Interviewer: What is the target, and where does the binder sit?

Designer: It is a YdhG-like domain-containing protein from Actinomycetota. The binder, a nanobody, sits mainly against helices near its N-terminus. All structures and effects here come from computed predictions, not measurements.

Interviewer: The target sequence is: MRMDKQAAALRDVLAKIDEMPDHERAMAERIHVIVTENIPEVVPKLMYGMPAYALNGKVVCFFQAASKFKTRYSTFGFEEQATLDDGAMWPTSFALTEMTAEVADRITSLVRKAVS

The starting nanobody is: EVQLVESGGGVVQPGGSLRLSCAASGFTFSDYAMYWYRQAAGIERELIAAITSEGLKIYVDSVKGRFTISRDNSENTMYLQMNSLRAEDTGLYYCARYNRSRDGFGEVTLDNFSWGQGTLVTVSS

Folding the sequences together gives this model.
């Protein structure tokens, strides 16, 4: 009885990833793996039609596909509850054009910090 | 025309195993994520597992550790290995493919999927 909402939300995320152009779909899939493996209790859901990842009912991070929003780069971004604090100023949103091993490592580090 | 045909359902005792197959045709199978849904009597179909075109396997909590989804792109076939079956696993099992929209802004509903006819799994002592 419980899982209907979470299963439906997961369905929606996977469907939206599936319909992305190949390059963006590969990036979105890699991010999905990174986030769900590093935050086991995270709940995938859509936010404005974007894959987003919520912990304790609050979105932590999201992927914004360039093709859907007609931008020159995709975005991997963090919401307010992400604990990325570093002095008086820190980045919360990142432009993505390619999912290299180095980019994936950086995203992994950010995701771990965001929920630490 | 997209065609999805499930097979492998049957009657099994609790704790038993079954392996479901979904034969796909009418589209480039390797380009699409594929989904398993189940429908118990009196409720809507629910997602239980998915496998992406790149082979990423995704499960809902109720089947994690018991079910394994896989695909063989050379055979245009998706599989669901179901172990440690329970009475609550009883239902019609459907394979599905999401019908992509051109612009990506459409709402996701069950009508946006292509469905097989289902294969019945009954877990009964």
């Amino acid at each position: 009885m419980r899982m209907d909402k979470q299963a439906a939300a997961l369905r929606d995320v996977l469907a939206k990833i599936d319909e992305m152009p190949d390059h963006e779909r590969a990036m979105a899939e890699r991010i999905h793996v990174i986030v769900t493996e590093n935050i086991p209790e995270v709940v995938p859901k859509l936010m404005y039609g974007m894959p987003a990842y919520a912990l304790n009912g609050k979105v932590v991070c999201f992927f914004q596909a360039a093709s859907k929003f007609k931008t020159r780069y995709s975005t991997f971004g963090f919401e307010e509850q992400a604990t990325l604090d570093d002095g008086a100023m820190w980045p919360t949103s990142f432009a993505l054009t390619e999912m290299t091993a180095e980019v994936a490592d950086r995203i992994t580090s950010l995701v771990r910090k965001a929920v630490s | 025309e997209v065609q999805l045909v499930e097979s492998g359902g049957g009657v099994v005792q609790p704790g038993g195993s079954l392996r479901l197959s979904c034969a796909a045709s009418g589209f480039t199978f390797s380009d699409y994520a594929m989904y398993w849904y189940r429908q118990a009597a009196g409720i809507e179909r629910e997602l239980i597992a998915a496998i992406t075109s790149e082979g990423l396997k995704i499960y809902v909590d109720s089947v994690k550790g018991r079910f394994t989804i896989s695909r063989d792109n050379s055979e245009n076939t998706m599989y669901l290995q179901m172990n440690s079956l329970r009475a609550e696993d009883t239902g019609l099992y459907y394979c599905a493919r999401y019908n992509r929209s051109r612009d990506g802004f459409g709402e996701v509903t069950l009508d946006n999927f292509s469905w097989g006819q289902g294969t019945l799994v009954t877990v009964s002592s």

How do they meet?

Designer: Numbering runs sequentially along each chain, without an antibody scheme. The nanobody's framework covers target L10, R11 and L14, CDR1 meets D18, CDR2 reaches E29 and V33, and CDR3 lies along R11 to E19. The best design so far, initially this one, is the reference.

Interviewer: How does the candidate with G104→D, in CDR3, compare with it in affinity?

Designer: It is predicted to match the reference closely, so glycine stays. Aspartate keeps a backbone hydrogen bond to target K16, loses one to K68 and puts negative charge near E19, at no evident net cost.

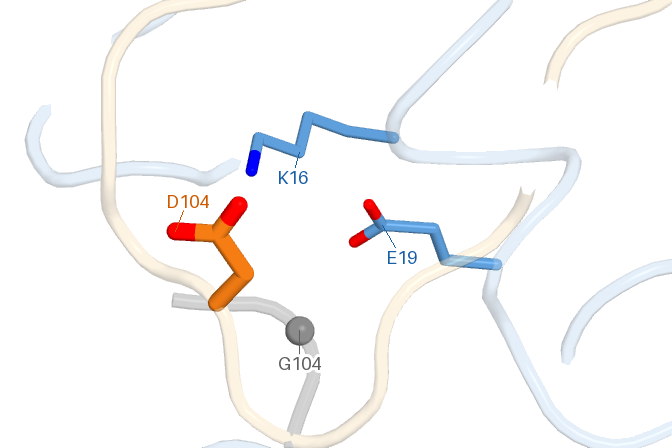
G104→D beside target K16 and E19, with the old side chain gray, the new one orange and target residues blue. Dashes in these pictures mark polar contacts in a single prediction; the description keeps to bonds found in a majority of the models.

Interviewer: Would A33→H + F105→D bind more weakly or more strongly?

Designer: Probably neither; the predictions are roughly equal, and the reference stands. In CDR1, alanine touches only target D18, while histidine reaches I17 and hydrogen-bonds to D18 and E29. In CDR3, a salt bridge replaces packing against target K68. The added polar contacts may only repay the cost of shedding water.

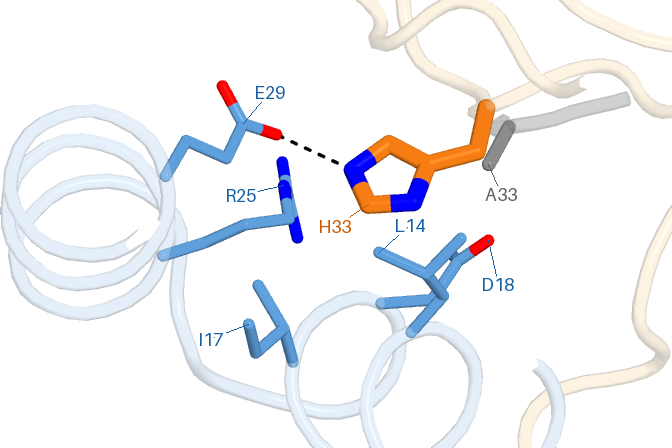
A33→H with target I17, D18 and E29.

Interviewer: Is E54→A + S101→K better, worse or the same for binding?

Designer: Better, by prediction, and it becomes the reference. The contacts hardly explain why: CDR2 position 54 only grazes target E29 either way, and CDR3 position 101 loses its hydrogen bonds to E19. A less negative binder may suit this acidic surface, but neither substitution can take sole credit.

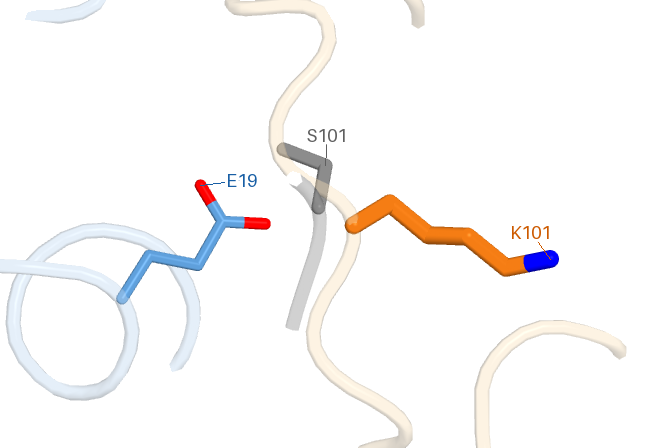
S101→K beside target E19.

Interviewer: R100→P, in CDR3: keep or toss?

Designer: Toss; predicted binding worsens. Arginine forms a salt bridge with target D18 and hydrogen-bonds to its backbone. Proline can do neither, and merely rests against target E19.

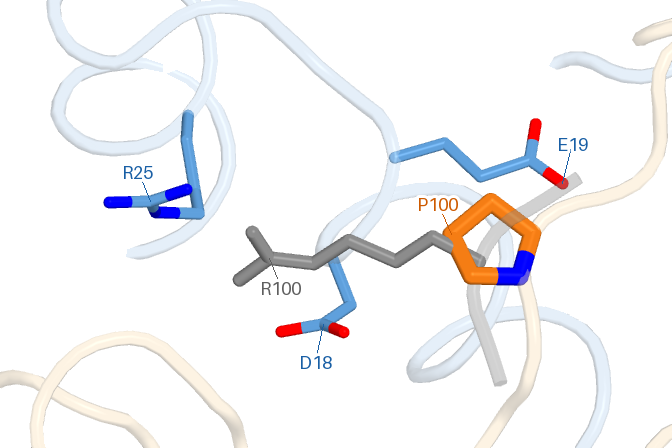
R100→P with target D18, E19 and R25.

Interviewer: Would R102→G + F113→M, both in CDR3, outcompete the reference?

Designer: No, it is expected to lose. Binder R102 has no stable contact to give up, but F113 lies against target R11 and methionine does not. Losing that ring or loosening the loop with glycine could be responsible.

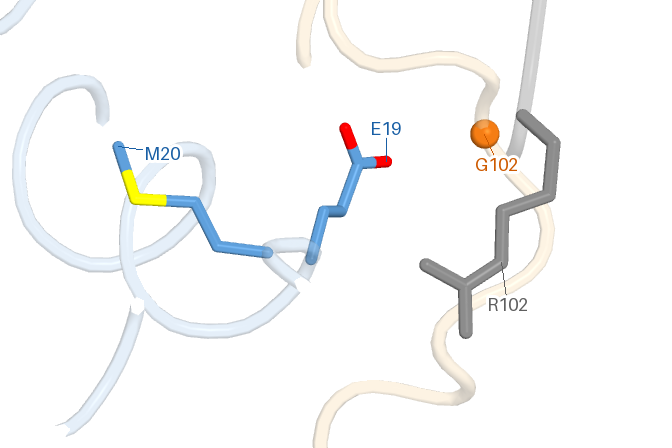
R102→G near target E19 and M20.

Interviewer: How does A54→R + K101→S compare in affinity?

Designer: It comes out level in the predictions and is not adopted. Arginine gains a salt bridge to target D22 and contacts A26 and E29, while serine restores the hydrogen bonds to E19. Extra contacts do not guarantee an advantage.

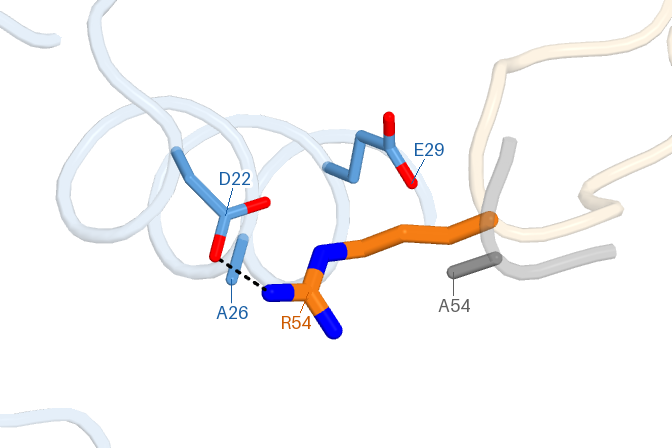
A54→R with target D22, A26 and E29.

Interviewer: Would R100→L + L110→I, in CDR3, bind more weakly or more strongly?

Designer: Far more weakly, the prediction says. This candidate cannot be placed reliably, so its contacts are unknown. Binder L110 only brushes target R11 in the reference, so I suspect the loss of arginine's polar hold on D18, though the pair leaves that unproven.

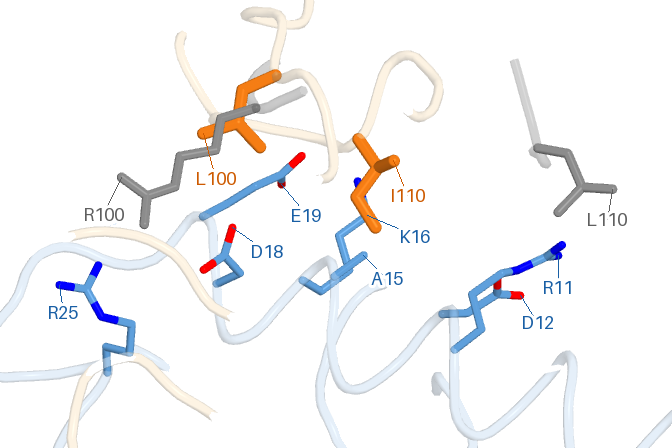
R100→L + L110→I laid onto the reference's pose, near target R11, D18 and E19.

Interviewer: Is K101→S + G106→A better, worse or the same?

Designer: The same, as computed, so the reference stays. Both new CDR3 residues make backbone hydrogen bonds, to target E19 and K16 respectively, where contact was marginal. Binder V108 meanwhile loses target R11, perhaps cancelling any gain.

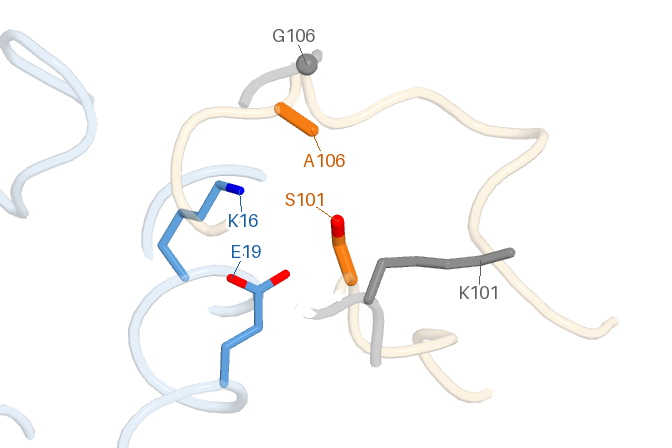
K101→S + G106→A with target K16 and E19.

Interviewer: A33→F + S53→R: keep or toss?

Designer: Keep; modelled binding improves, making this the reference. Phenylalanine trades alanine's backbone hydrogen bond to target D18 for packing across I17, D18, R25 and E29. In CDR2, where serine only skims target R25, arginine lies against it and forms a salt bridge with D22. Binder Y35 also gains a hydrogen bond to target D18. The ring plausibly fills spare space, but the two substitutions arrive together.

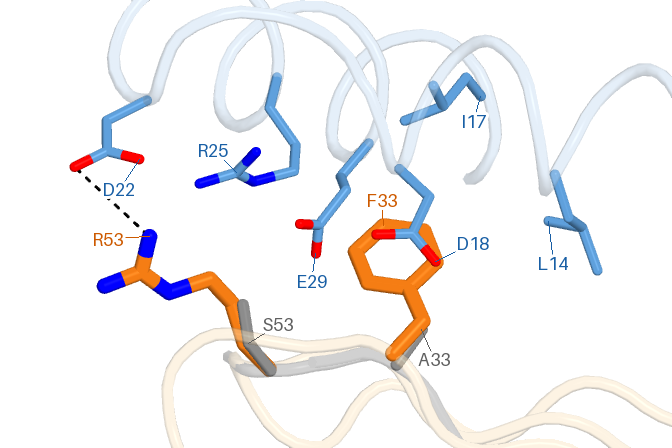
A33→F + S53→R with target I17, D18, D22, R25 and E29.

Interviewer: Would Y35→L + K101→N outcompete that reference?

Designer: No, it is predicted to lose. In CDR1, tyrosine covers target L14 and hydrogen-bonds to D18, whereas leucine touches R11 instead. Binder F33 also loses target I17, R25 and E29. Asparagine preserves the backbone bond to target E19, so position 35 looks the likelier cause.

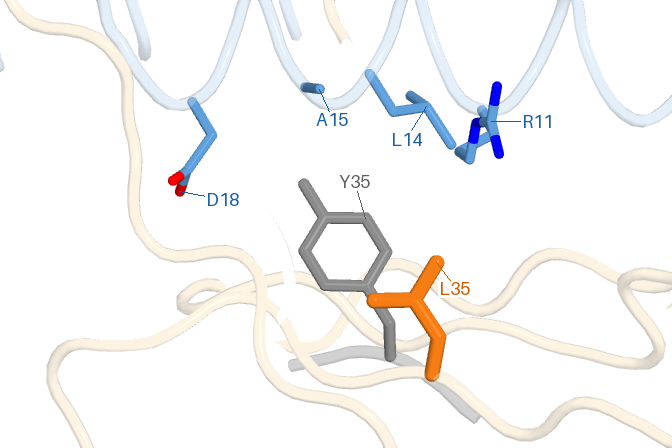
Y35→L with target R11, L14 and D18.

Interviewer: How does R53→T compare in affinity?

Designer: It is predicted to outperform the reference, and replaces it. The salt bridge to target D22 disappears, and threonine scarcely reaches R25 and E29. But arginine also holds a positive charge beside target R25, and relieving that repulsion may outweigh the lost bridge.

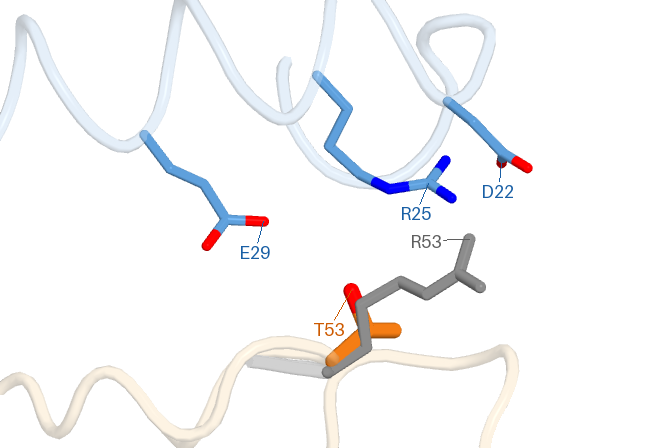
R53→T with target D22, R25 and E29.

Interviewer: Would F33→R make binding weaker or stronger?

Designer: Much weaker, by prediction. Arginine forms salt bridges with target D18 and E29 and a hydrogen bond to the L14 backbone, but loses the ring's contacts with I17 and R25. Binder T52 also loses its hydrogen bond to target E29. This spot seems to favor broad aromatic packing over charge pairing.

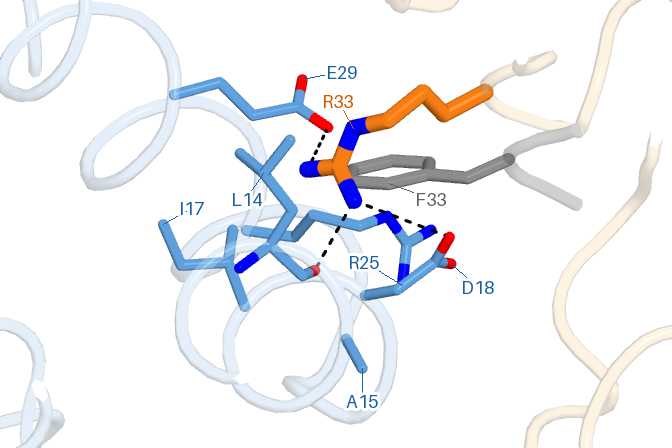
F33→R with target L14, I17, D18, R25 and E29.

Interviewer: Is F105→Y better, worse or the same?

Designer: The same in predicted binding, so phenylalanine stays. Tyrosine gives up packing against target K68 and F69 and only grazes K16, suggesting that this patch contributes little.

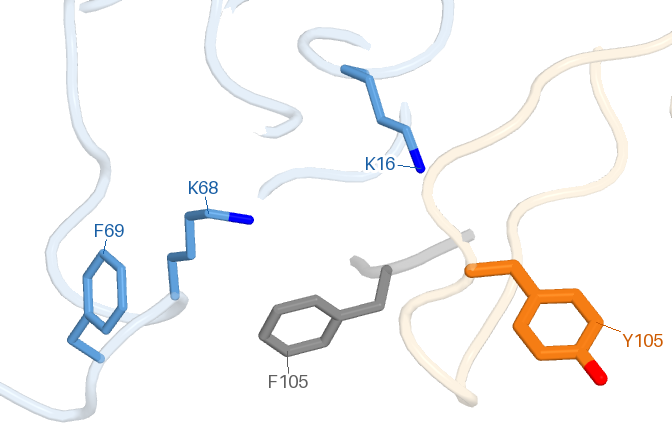
F105→Y with target K16, K68 and F69.

Interviewer: R100→Q: keep or toss?

Designer: Either; computed binding is about unchanged, and arginine stays. Glutamine loses the salt bridge but hydrogen-bonds to both the side chain and backbone of target D18, still touches E19, and brings no like charge near R25. Hydrogen bonding may matter more here than charge.

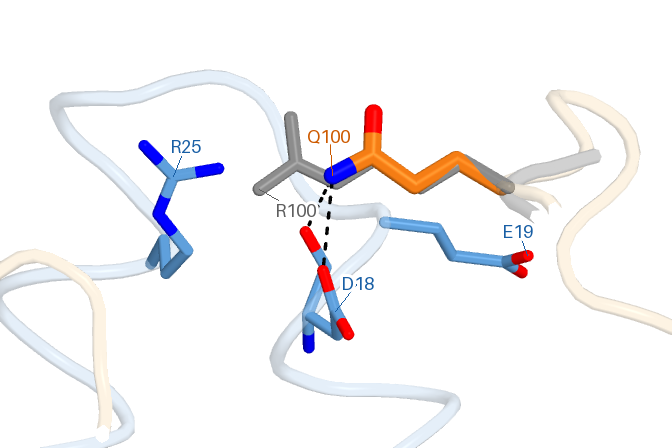
R100→Q with target D18, E19 and R25.

Interviewer: Would F33→A + A54→E outcompete the reference?

Designer: No, it is expected to lose by a wide margin. Both substitutions restore starting residues. Alanine leaves just a trace of contact with target D18 in place of the ring's broad packing. Glutamate finds no lasting partner and returns negative charge to the neighborhood of target E29. Both could contribute.

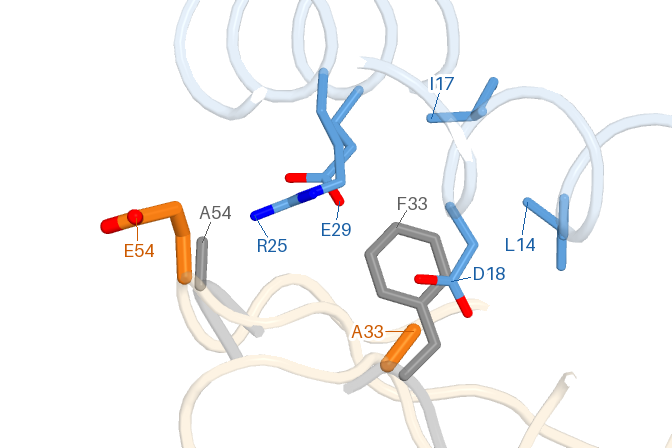
F33→A + A54→E with target I17, D18, R25 and E29.

Interviewer: How does Y98→V + K101→V, in CDR3, compare?

Designer: Its predicted affinity falls short of the reference. Valine at 98 still touches target A15, D18 and E19, but both positions lose their hydrogen bonds to E19. Packing alone apparently does not satisfy that acidic residue.

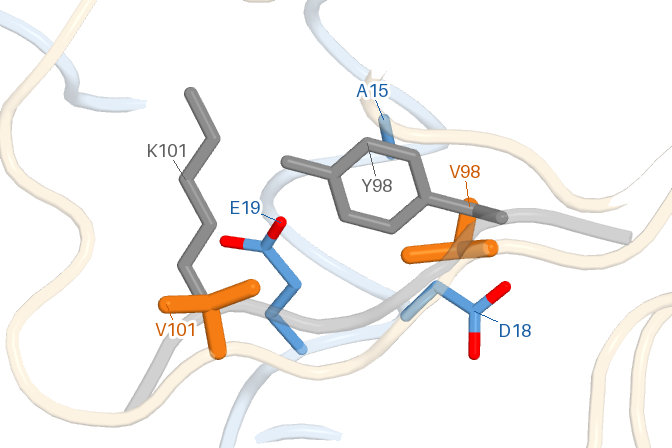
Y98→V + K101→V with target A15, D18 and E19.

Interviewer: Would D31→E + Y98→P make binding weaker or stronger?

Designer: Far weaker, as modelled. CDR1 position 31 makes only glancing contact either way. Proline keeps target D18 but loses A15 and E19, while binder Y35 and T52 lose their hydrogen bonds to target D18 and E29. Proline may distort the base of CDR3, though its effect is not isolated.

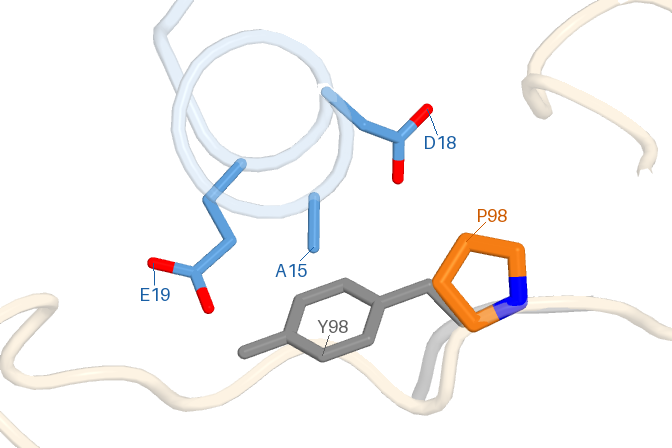
Y98→P with target A15, D18 and E19.

Interviewer: Is A54→K better, worse or the same?

Designer: The same, by prediction, so alanine stays. Both residues hardly reach target E29, and positive charge here seems to add nothing.

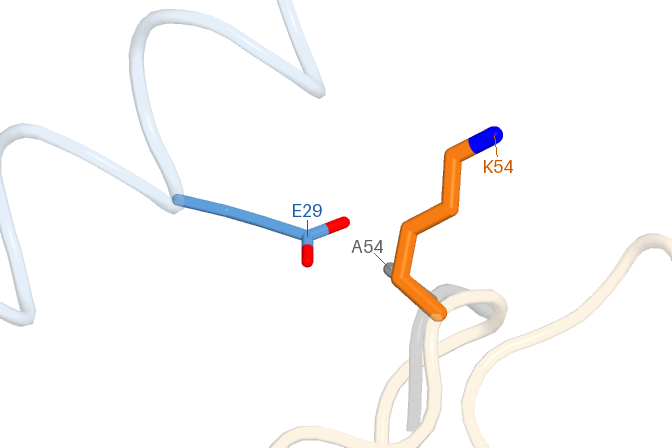
A54→K beside target E29.

Interviewer: Which design is best overall?

Designer: The one carrying A33→F + S53→T + E54→A + S101→K. It is predicted to bind far better than the start, with a confidently modelled interface. Its sequence is: EVQLVESGGGVVQPGGSLRLSCAASGFTFSDYFMYWYRQAAGIERELIAAITTAGLKIYVDSVKGRFTISRDNSENTMYLQMNSLRAEDTGLYYCARYNRKRDGFGEVTLDNFSWGQGTLVTVSS

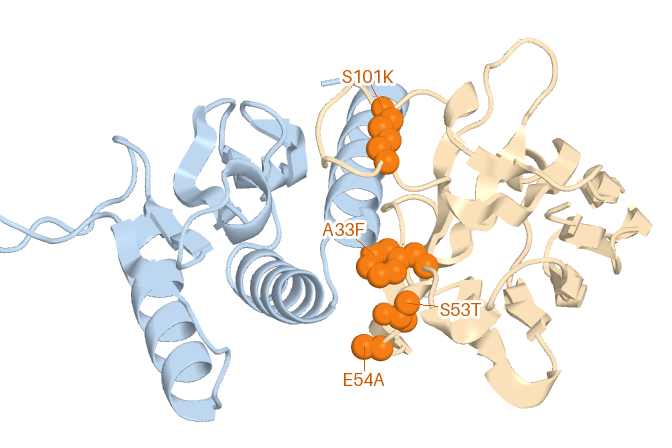
The final complex, with the target pale blue, the binder pale orange and side chains that differ from the start as orange spheres.

Interviewer: What does this target want from a binder?

Designer: The predictions favor phenylalanine at binder position 33, spread across target I17, D18, R25 and E29, and a long hydrogen-bond donor at 100, arginine or glutamine, for target D18. They also appear to favor tyrosines at binder 35 and 98, which combine packing with hydrogen bonds to target D18 and E19, although that evidence comes from paired substitutions.

At binder 53, threonine is favored over arginine. Position 54 accepts alanine or lysine, and 104 and 105 tolerate some change. The framework contacts around target L10, R11 and L14 persist but are untested.

The predictions argue against arginine at binder 33 and, less directly, against alanine there, glutamate at 54, and proline or aliphatic replacements for the hydrogen-bonding residues. A new salt bridge is not enough to justify a substitution, especially if it costs packing or brings like charges together.